Mutations in a nanobody directed at an NTF2 family protein

A methionine on one of the target's helices lay at the heart of the site, within reach of both CDR1 and CDR3 of a nanobody (VHH) binder. The target was a nuclear transport factor 2 (NTF2) family protein from Actinomycetes, or possibly one domain of it. All structures and statements about binding here came from computation, not experiment.

Target: MTDGAASGIARRAMTAVEHGARDEWIGLFSSSATLEDPVDGTARRAGTVAIAEFWDTGIAMFETVRFDVHRIHEAPGEALVLADVSVSAPGGAAARYDAAIHYRIDDDGGISSLRAFWDLPAMLAQLAGE

Starting nanobody: EVQLVESGGGQVETGGSLRLSCQASGSTFSKYLMAWFRQRPGKEREFVATIFGDGISTTYGSSVKGRFTISRDNAKSTVYLQMNSLKPEDTAVYYCYAFNRYDNSWGQGTQVTVSS

Numbering is sequential along each chain and follows no antibody scheme. Every mutation was in the nanobody, and each trial was compared with the best design so far, called the parent.

Trial 1. The mutation was F to G at position 52, where the CDR2 ring had rested against target L120. The predicted effect was negative. Glycine made no stable contact, suggesting that this hydrophobic spot needed a side chain to cover it.

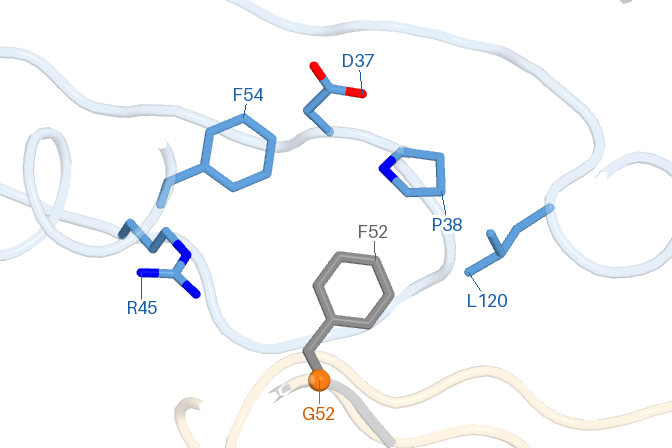
Position 52, F to G, near target F54 and L120, with the old side chain gray, the new one orange and target residues blue. In every panel, a dashed line is a polar contact in that particular model; some don't hold up in repeat predictions, and the text doesn't count them.

Trial 2. F to T at position 52 was paired with S to I at 57. F52 had contacted target L120, while S57 had lain against target T42 and hydrogen-bonded to target R45. Together they had a negative predicted effect. T52 found no lasting partner and I57 only grazed target D37, so lost packing, the lost hydrogen bond or both could have been responsible.

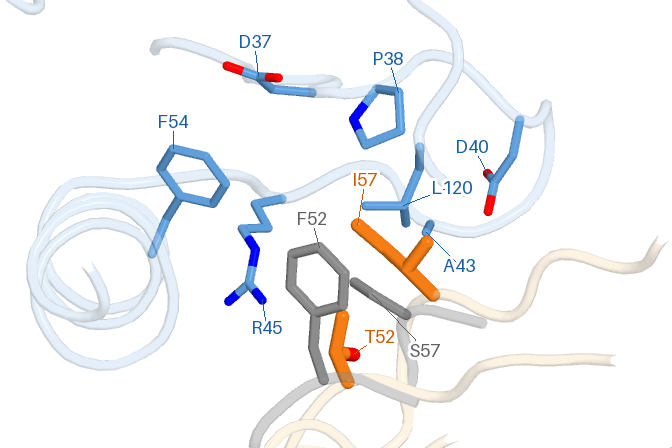
F to T at 52 and S to I at 57, with target D37, R45 and L120.

Trial 3. D to Q at position 54 accompanied R to F at 101. D54 had formed a salt bridge with target R45. R101, in CDR3, had lain along target A60 to E63, hydrogen-bonding to the backbone of A60, M61 and F62. The predicted effect was neutral, and the parent was kept. Q54 merely brushed target E53, while F101 packed against target M61, F62, E63 and P90. Added packing, including nanobody T59 on target L120 and W106 on target E130, may have offset the lost polar bonds.

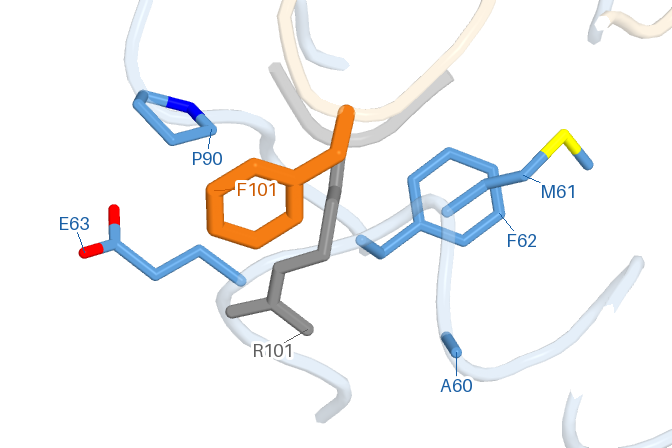
R to F at 101, with target M61, F62, E63 and P90.

Trial 4. The mutations were S to Y at position 30, T to V at 59, F to W at 99 and N to I at 100. T59 had contacted target P121, and F99 had sat among target M61, F62, A89 and L127. S30 had grazed target T57, and N100 target M61 and A89. The set was predicted to have a negative effect. V59 and W99 kept the same partners, Y30 and I100 had none, and nanobody R101 lost its packing on target F62. No single cause stood out.

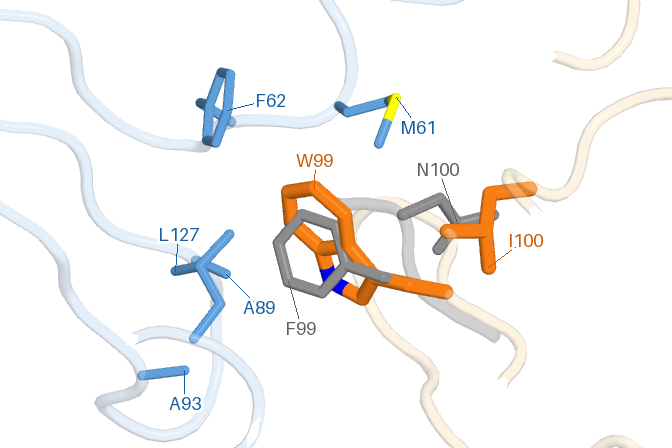
F to W at 99 and N to I at 100, with target M61, F62, A89 and L127.

Trial 5. R to W at position 101 alone replaced the arginine bonded to the backbone of target A60 to F62. The predicted effect was negative. W101 reached the same target residues as F101 had and likewise made no hydrogen bonds. Aromatic packing evidently did not repay their loss here, and the neutral result of trial 3 may have depended on the smaller ring or on Q54.

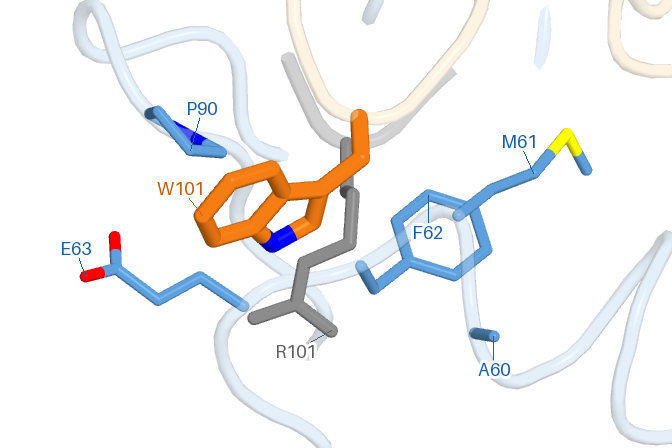
R to W at 101, with target A60 to E63 and P90.

Trial 6. L to I at position 33 was combined with R to W at 101. L33, in CDR1, had contacted target M61 and L124, and R101 target A60 to E63. A strongly negative effect was predicted, and no reliable binding arrangement emerged. Since W101 alone had cost less, isoleucine probably added to the damage, its early branch perhaps fitting poorly between M61 and L124.

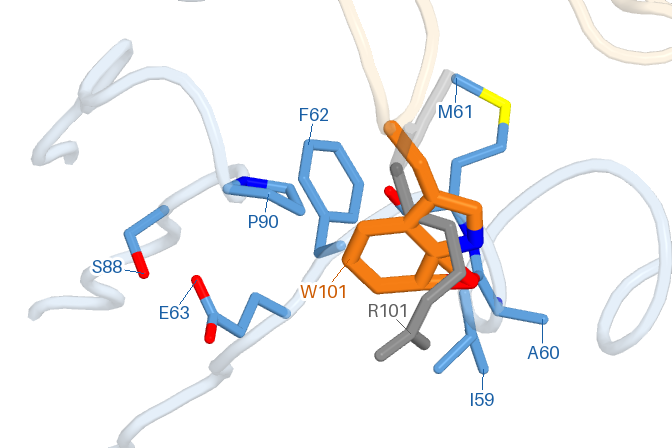
R to W at 101, with target A60 to E63 and neighboring residues.

Trial 7. The mutations were M to I at position 34, F to Y at 99, Y to F at 102 and D to G at 103. Only F99 had engaged the target consistently, at M61, F62, A89 and L127. The predicted effect was negligible, so the parent stayed. Y99 kept that packing and added a hydrogen bond to the backbone of target M61, while the other positions remained unengaged.

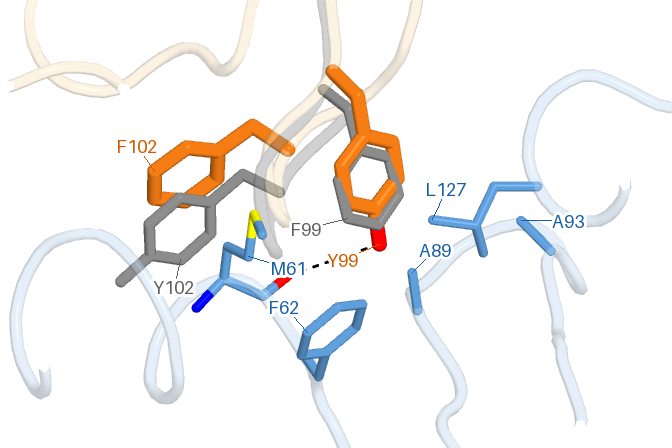
F to Y at 99 and Y to F at 102, with target M61, F62, A89 and L127.

Trial 8. T to D at position 28 came with N to S at 100. T28 had lacked a stable partner, and N100 had lightly touched target M61 and A89. The predicted effect was positive, and this design became the parent. Contacts at both positions were essentially unchanged and did not explain the gain.

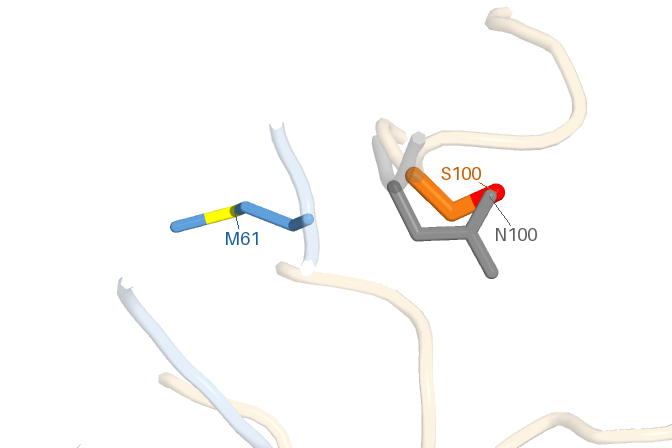
N to S at 100, beside target M61.

Trial 9. This trial combined M to A at position 34, I to S at 56, S to G at 100 and R to D at 101. M34 had been unengaged, I56 had grazed target A43, and S100 target M61 and A89. R101 had bonded to the backbone of target A60 to F62. For this combination the predicted effect was negative. S56 packed against target R45, but D101 lost its hold, and nanobody F37 left target L124 and A125. A short acidic side chain probably suited neither the backbone carbonyls nor nearby target E63, although it was not tested alone.

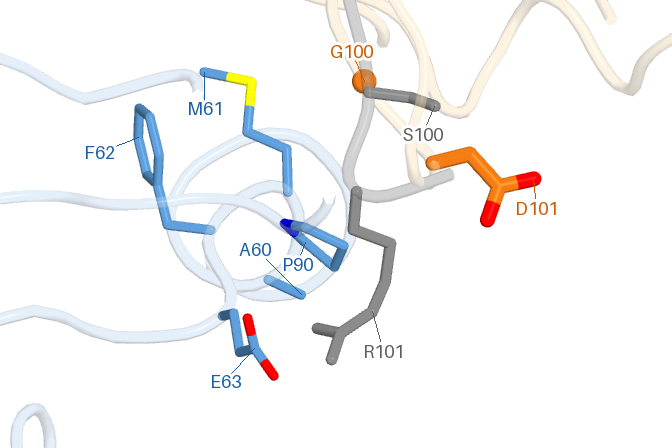
R to D at 101 and S to G at 100, with target A60 to E63.

Trial 10. L to N at position 33 replaced the leucine lying against target M61 and L124. Its predicted effect was negative. N33 hydrogen-bonded to the backbone of target T57, while nanobody F99 shifted toward target L124 and away from F62, A89 and L127. The polar side chain apparently could not replace leucine's hydrophobic fit.

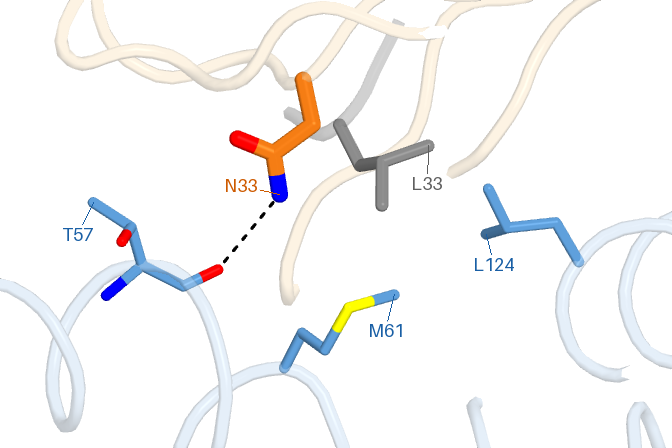
L to N at 33, with target T57, M61 and L124.

Trial 11. The mutations were I to G at position 56, T to V at 58, Y to K at 97 and Y to S at 102. I56 had brushed target A43, T58 had shared a backbone hydrogen bond with target G41, Y97 had rested on target A128, and Y102 had grazed target P90. The predicted effect was positive, and all were carried into the new parent. K97 still met target A128, and the others made only light contact. Nanobody F52 gained target F54 and S57 bonded to the backbone of target D37, while F99 traded target M61 and F62 for L124. Better seating of CDR2 may have helped, but no mutation could be credited individually.

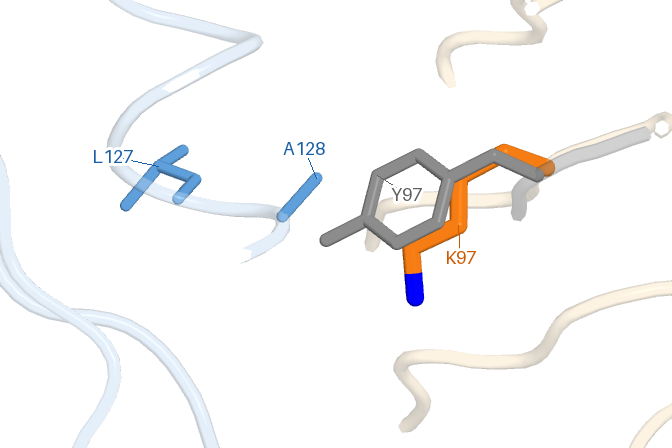
Y to K at 97, with target L127 and A128.

Trial 12. G to I at position 56 and V to T at 58 were joined by F to Y at 99 and N to S at 104. G56 had grazed target R45, V58 target D40 and T42, and N104 target P90, A93 and L127. F99 had packed against target L124, L127 and A128. The predicted effect was strongly negative. Y99 bonded to the backbone of target L124, but nanobody S57 lost its bond to target D37, and the framework's R45 left target E130. Because Y99 had been tolerated in trial 7, the CDR2 reversions were plausible culprits, though Y99 also sat differently here.

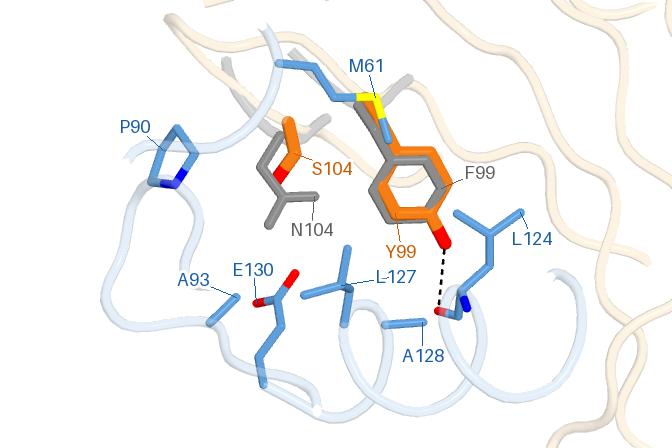
F to Y at 99 and N to S at 104, with target L124, L127 and E130.

Trial 13. F to V at position 52 was paired with R to K at 101. F52 had contacted target F54, G58 and L120, and R101 had bonded to the backbone of target M61 and F62. The pair had a large negative predicted effect. V52 only skimmed target R45 and T57, and nanobody T50 lost target L120. K101 kept the bond to M61 but not to F62. Valine was probably too small, and lysine's charge may not have replaced arginine's hydrogen bonding.

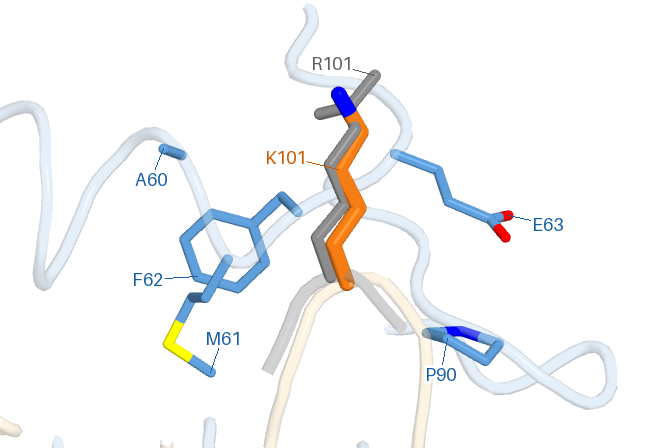
R to K at 101, with target M61, F62 and E63.

Trial 14. The mutations were S to G at position 30, F to T at 99, R to G at 101 and N to F at 104. F99 had contacted target L124, L127 and A128, and R101 target M61 and F62. S30 had brushed target T57, and N104 target P90, A93 and L127. The predicted effect was sharply negative, with no dependable model of the complex. Removing both large CDR3 anchors was a likely reason.

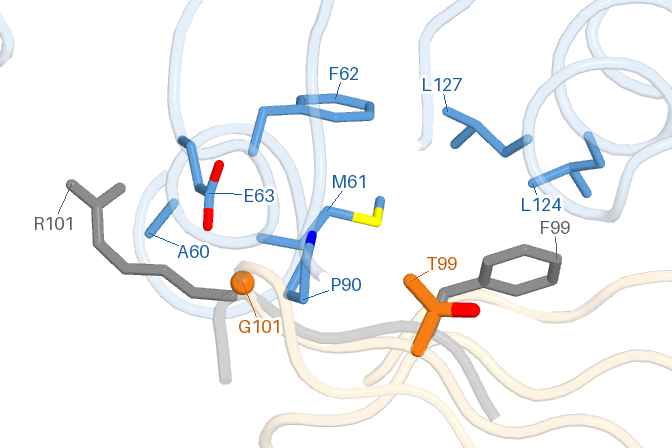
R to G at 101 and F to T at 99, overlaid on the parent's pose near target M61, F62, L124 and L127.

Trial 15. D to N at position 54 accompanied S to F at 57. D54 had paired with target R45 while lying near the like-charged target E53. S57 had hydrogen-bonded to target R45 and the D37 backbone. A negative effect was predicted. N54 bonded to target E53 and F57 packed against target P38, D40 and L120, but nanobody T50 lost target L120 and F52 lost target G58. The new ring may have crowded CDR2 while sacrificing serine's bonds.

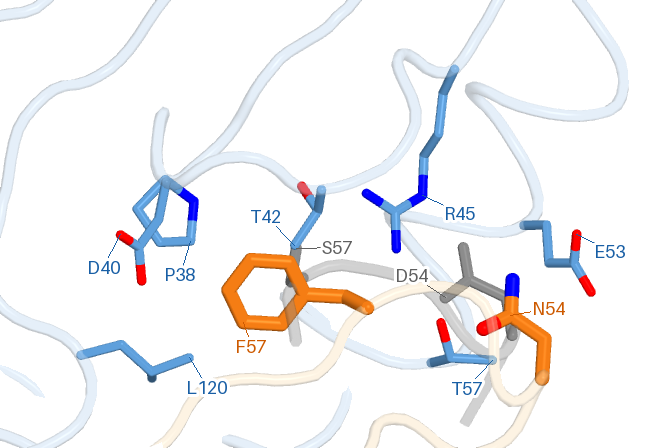
S to F at 57 and D to N at 54, with target P38, D40, R45, E53 and L120.

Trial 16. K to Y at position 97 restored the starting residue where lysine had contacted target A128. The predicted effect was positive, making this design the parent. Y97 packed against target L124 and A128 and hydrogen-bonded to the L127 backbone, while nanobody F99 returned to target M61 and F62. A ring with a hydroxyl apparently suited this helix better, implying that trial 11 had gained despite its lysine.

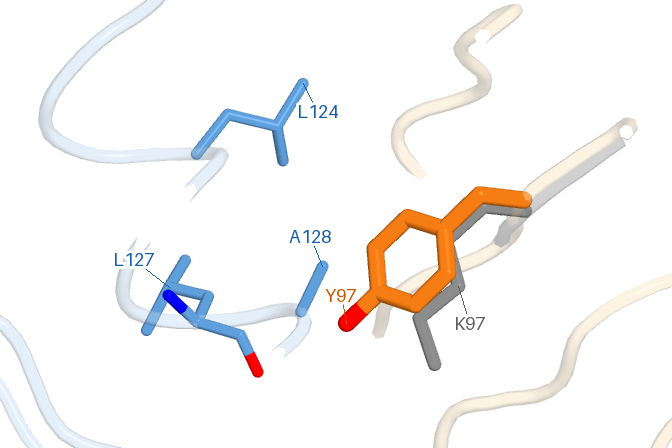
K to Y at 97, with target L124, L127 and A128.

Trial 17. This trial combined K to Y at position 31, V to Y at 58, F to M at 99 and S to V at 100. K31 and S100 had grazed target M61, and V58 target D40 and T42. F99 had sat among target M61, F62, A89, A93 and L127. Overall, the predicted effect was negative. Y31 gained target D56 and T57, and Y58 packed against target T42, but M99 lost both alanines and nanobody R45 lost its salt bridge to target E130. Peripheral gains may not have compensated for a less filled pocket.

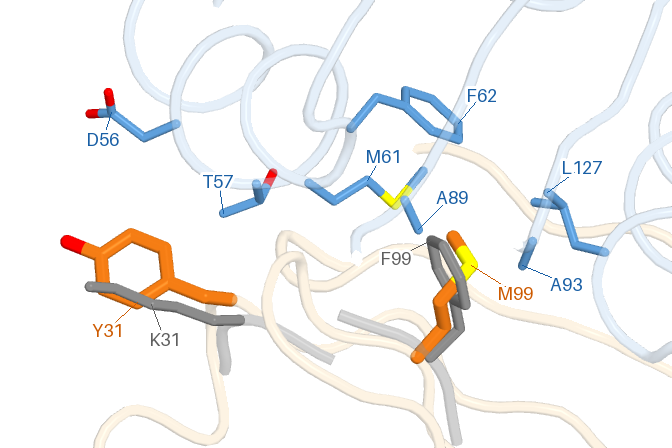
F to M at 99 and K to Y at 31, with target D56, T57, M61, A89 and A93.

Trial 18. V to I at position 58 lengthened a side chain that had lightly touched target D40 and T42. The predicted effect was neutral, and valine was retained. I58 packed against target T42, but this contact seemed to add little.

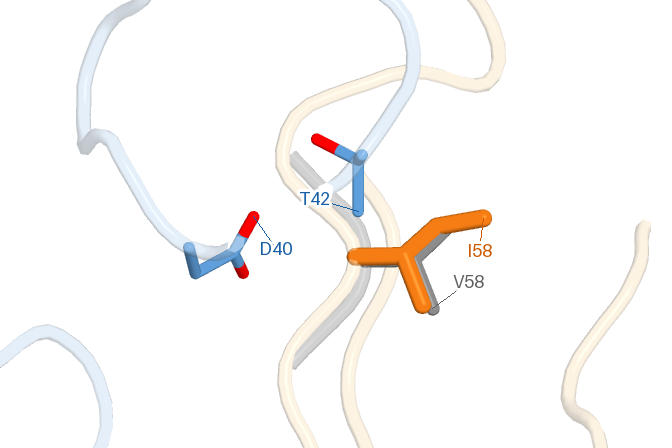
V to I at 58, with target D40 and T42.

The best design came from trial 16. It had a confidently modelled interface and was predicted to bind far better than the start, from which it differed by D28, G56, V58, S100 and S102.

Final nanobody: EVQLVESGGGQVETGGSLRLSCQASGSDFSKYLMAWFRQRPGKEREFVATIFGDGGSVTYGSSVKGRFTISRDNAKSTVYLQMNSLKPEDTAVYYCYAFSRSDNSWGQGTQVTVSS

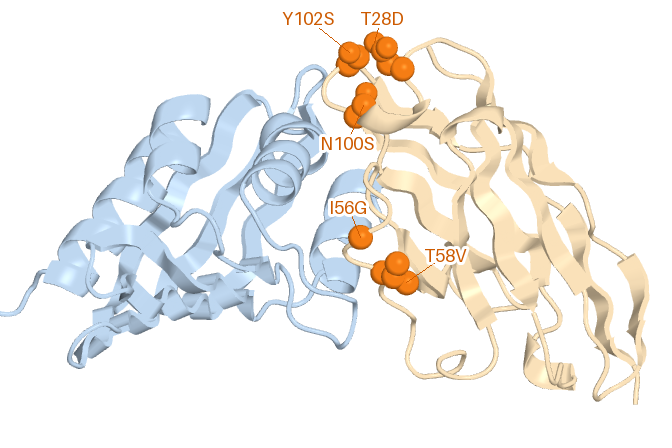
The final complex, with the target pale blue, the nanobody pale orange and side chains differing from the start as orange spheres.

The predictions favored hydrophobic coverage of the target's helices. This came from nanobody L33 against target M61 and L124, F52 against target F54, G58, M61 and L120, and F99 among target M61, F62, A89, A93 and L127. Nanobody F37, F47, T50, T59 and W106 added packing along the target's surface from L120 to E130. Tyrosine was preferred to lysine at nanobody position 97, where it could both pack and bond to the target backbone.

At the polar edges, the predictions favored nanobody R101 for the backbone of target M61 and F62, and a small hydrogen-bonding residue at 57 for target D37 and R45. Nanobody D54 paired with target R45, although a design with Q54 and F101 did about as well as its parent. Glycine at 56, valine or isoleucine at 58 and serine at 100 and 102 belonged to the best designs without individual evidence of benefit. The predictions argued against small residues at 52, asparagine and probably isoleucine at 33, and tryptophan at 101. More tentatively, since these came only in combinations, they disfavored bulky hydrophobic residues at 57 and the loss of the ring at 99.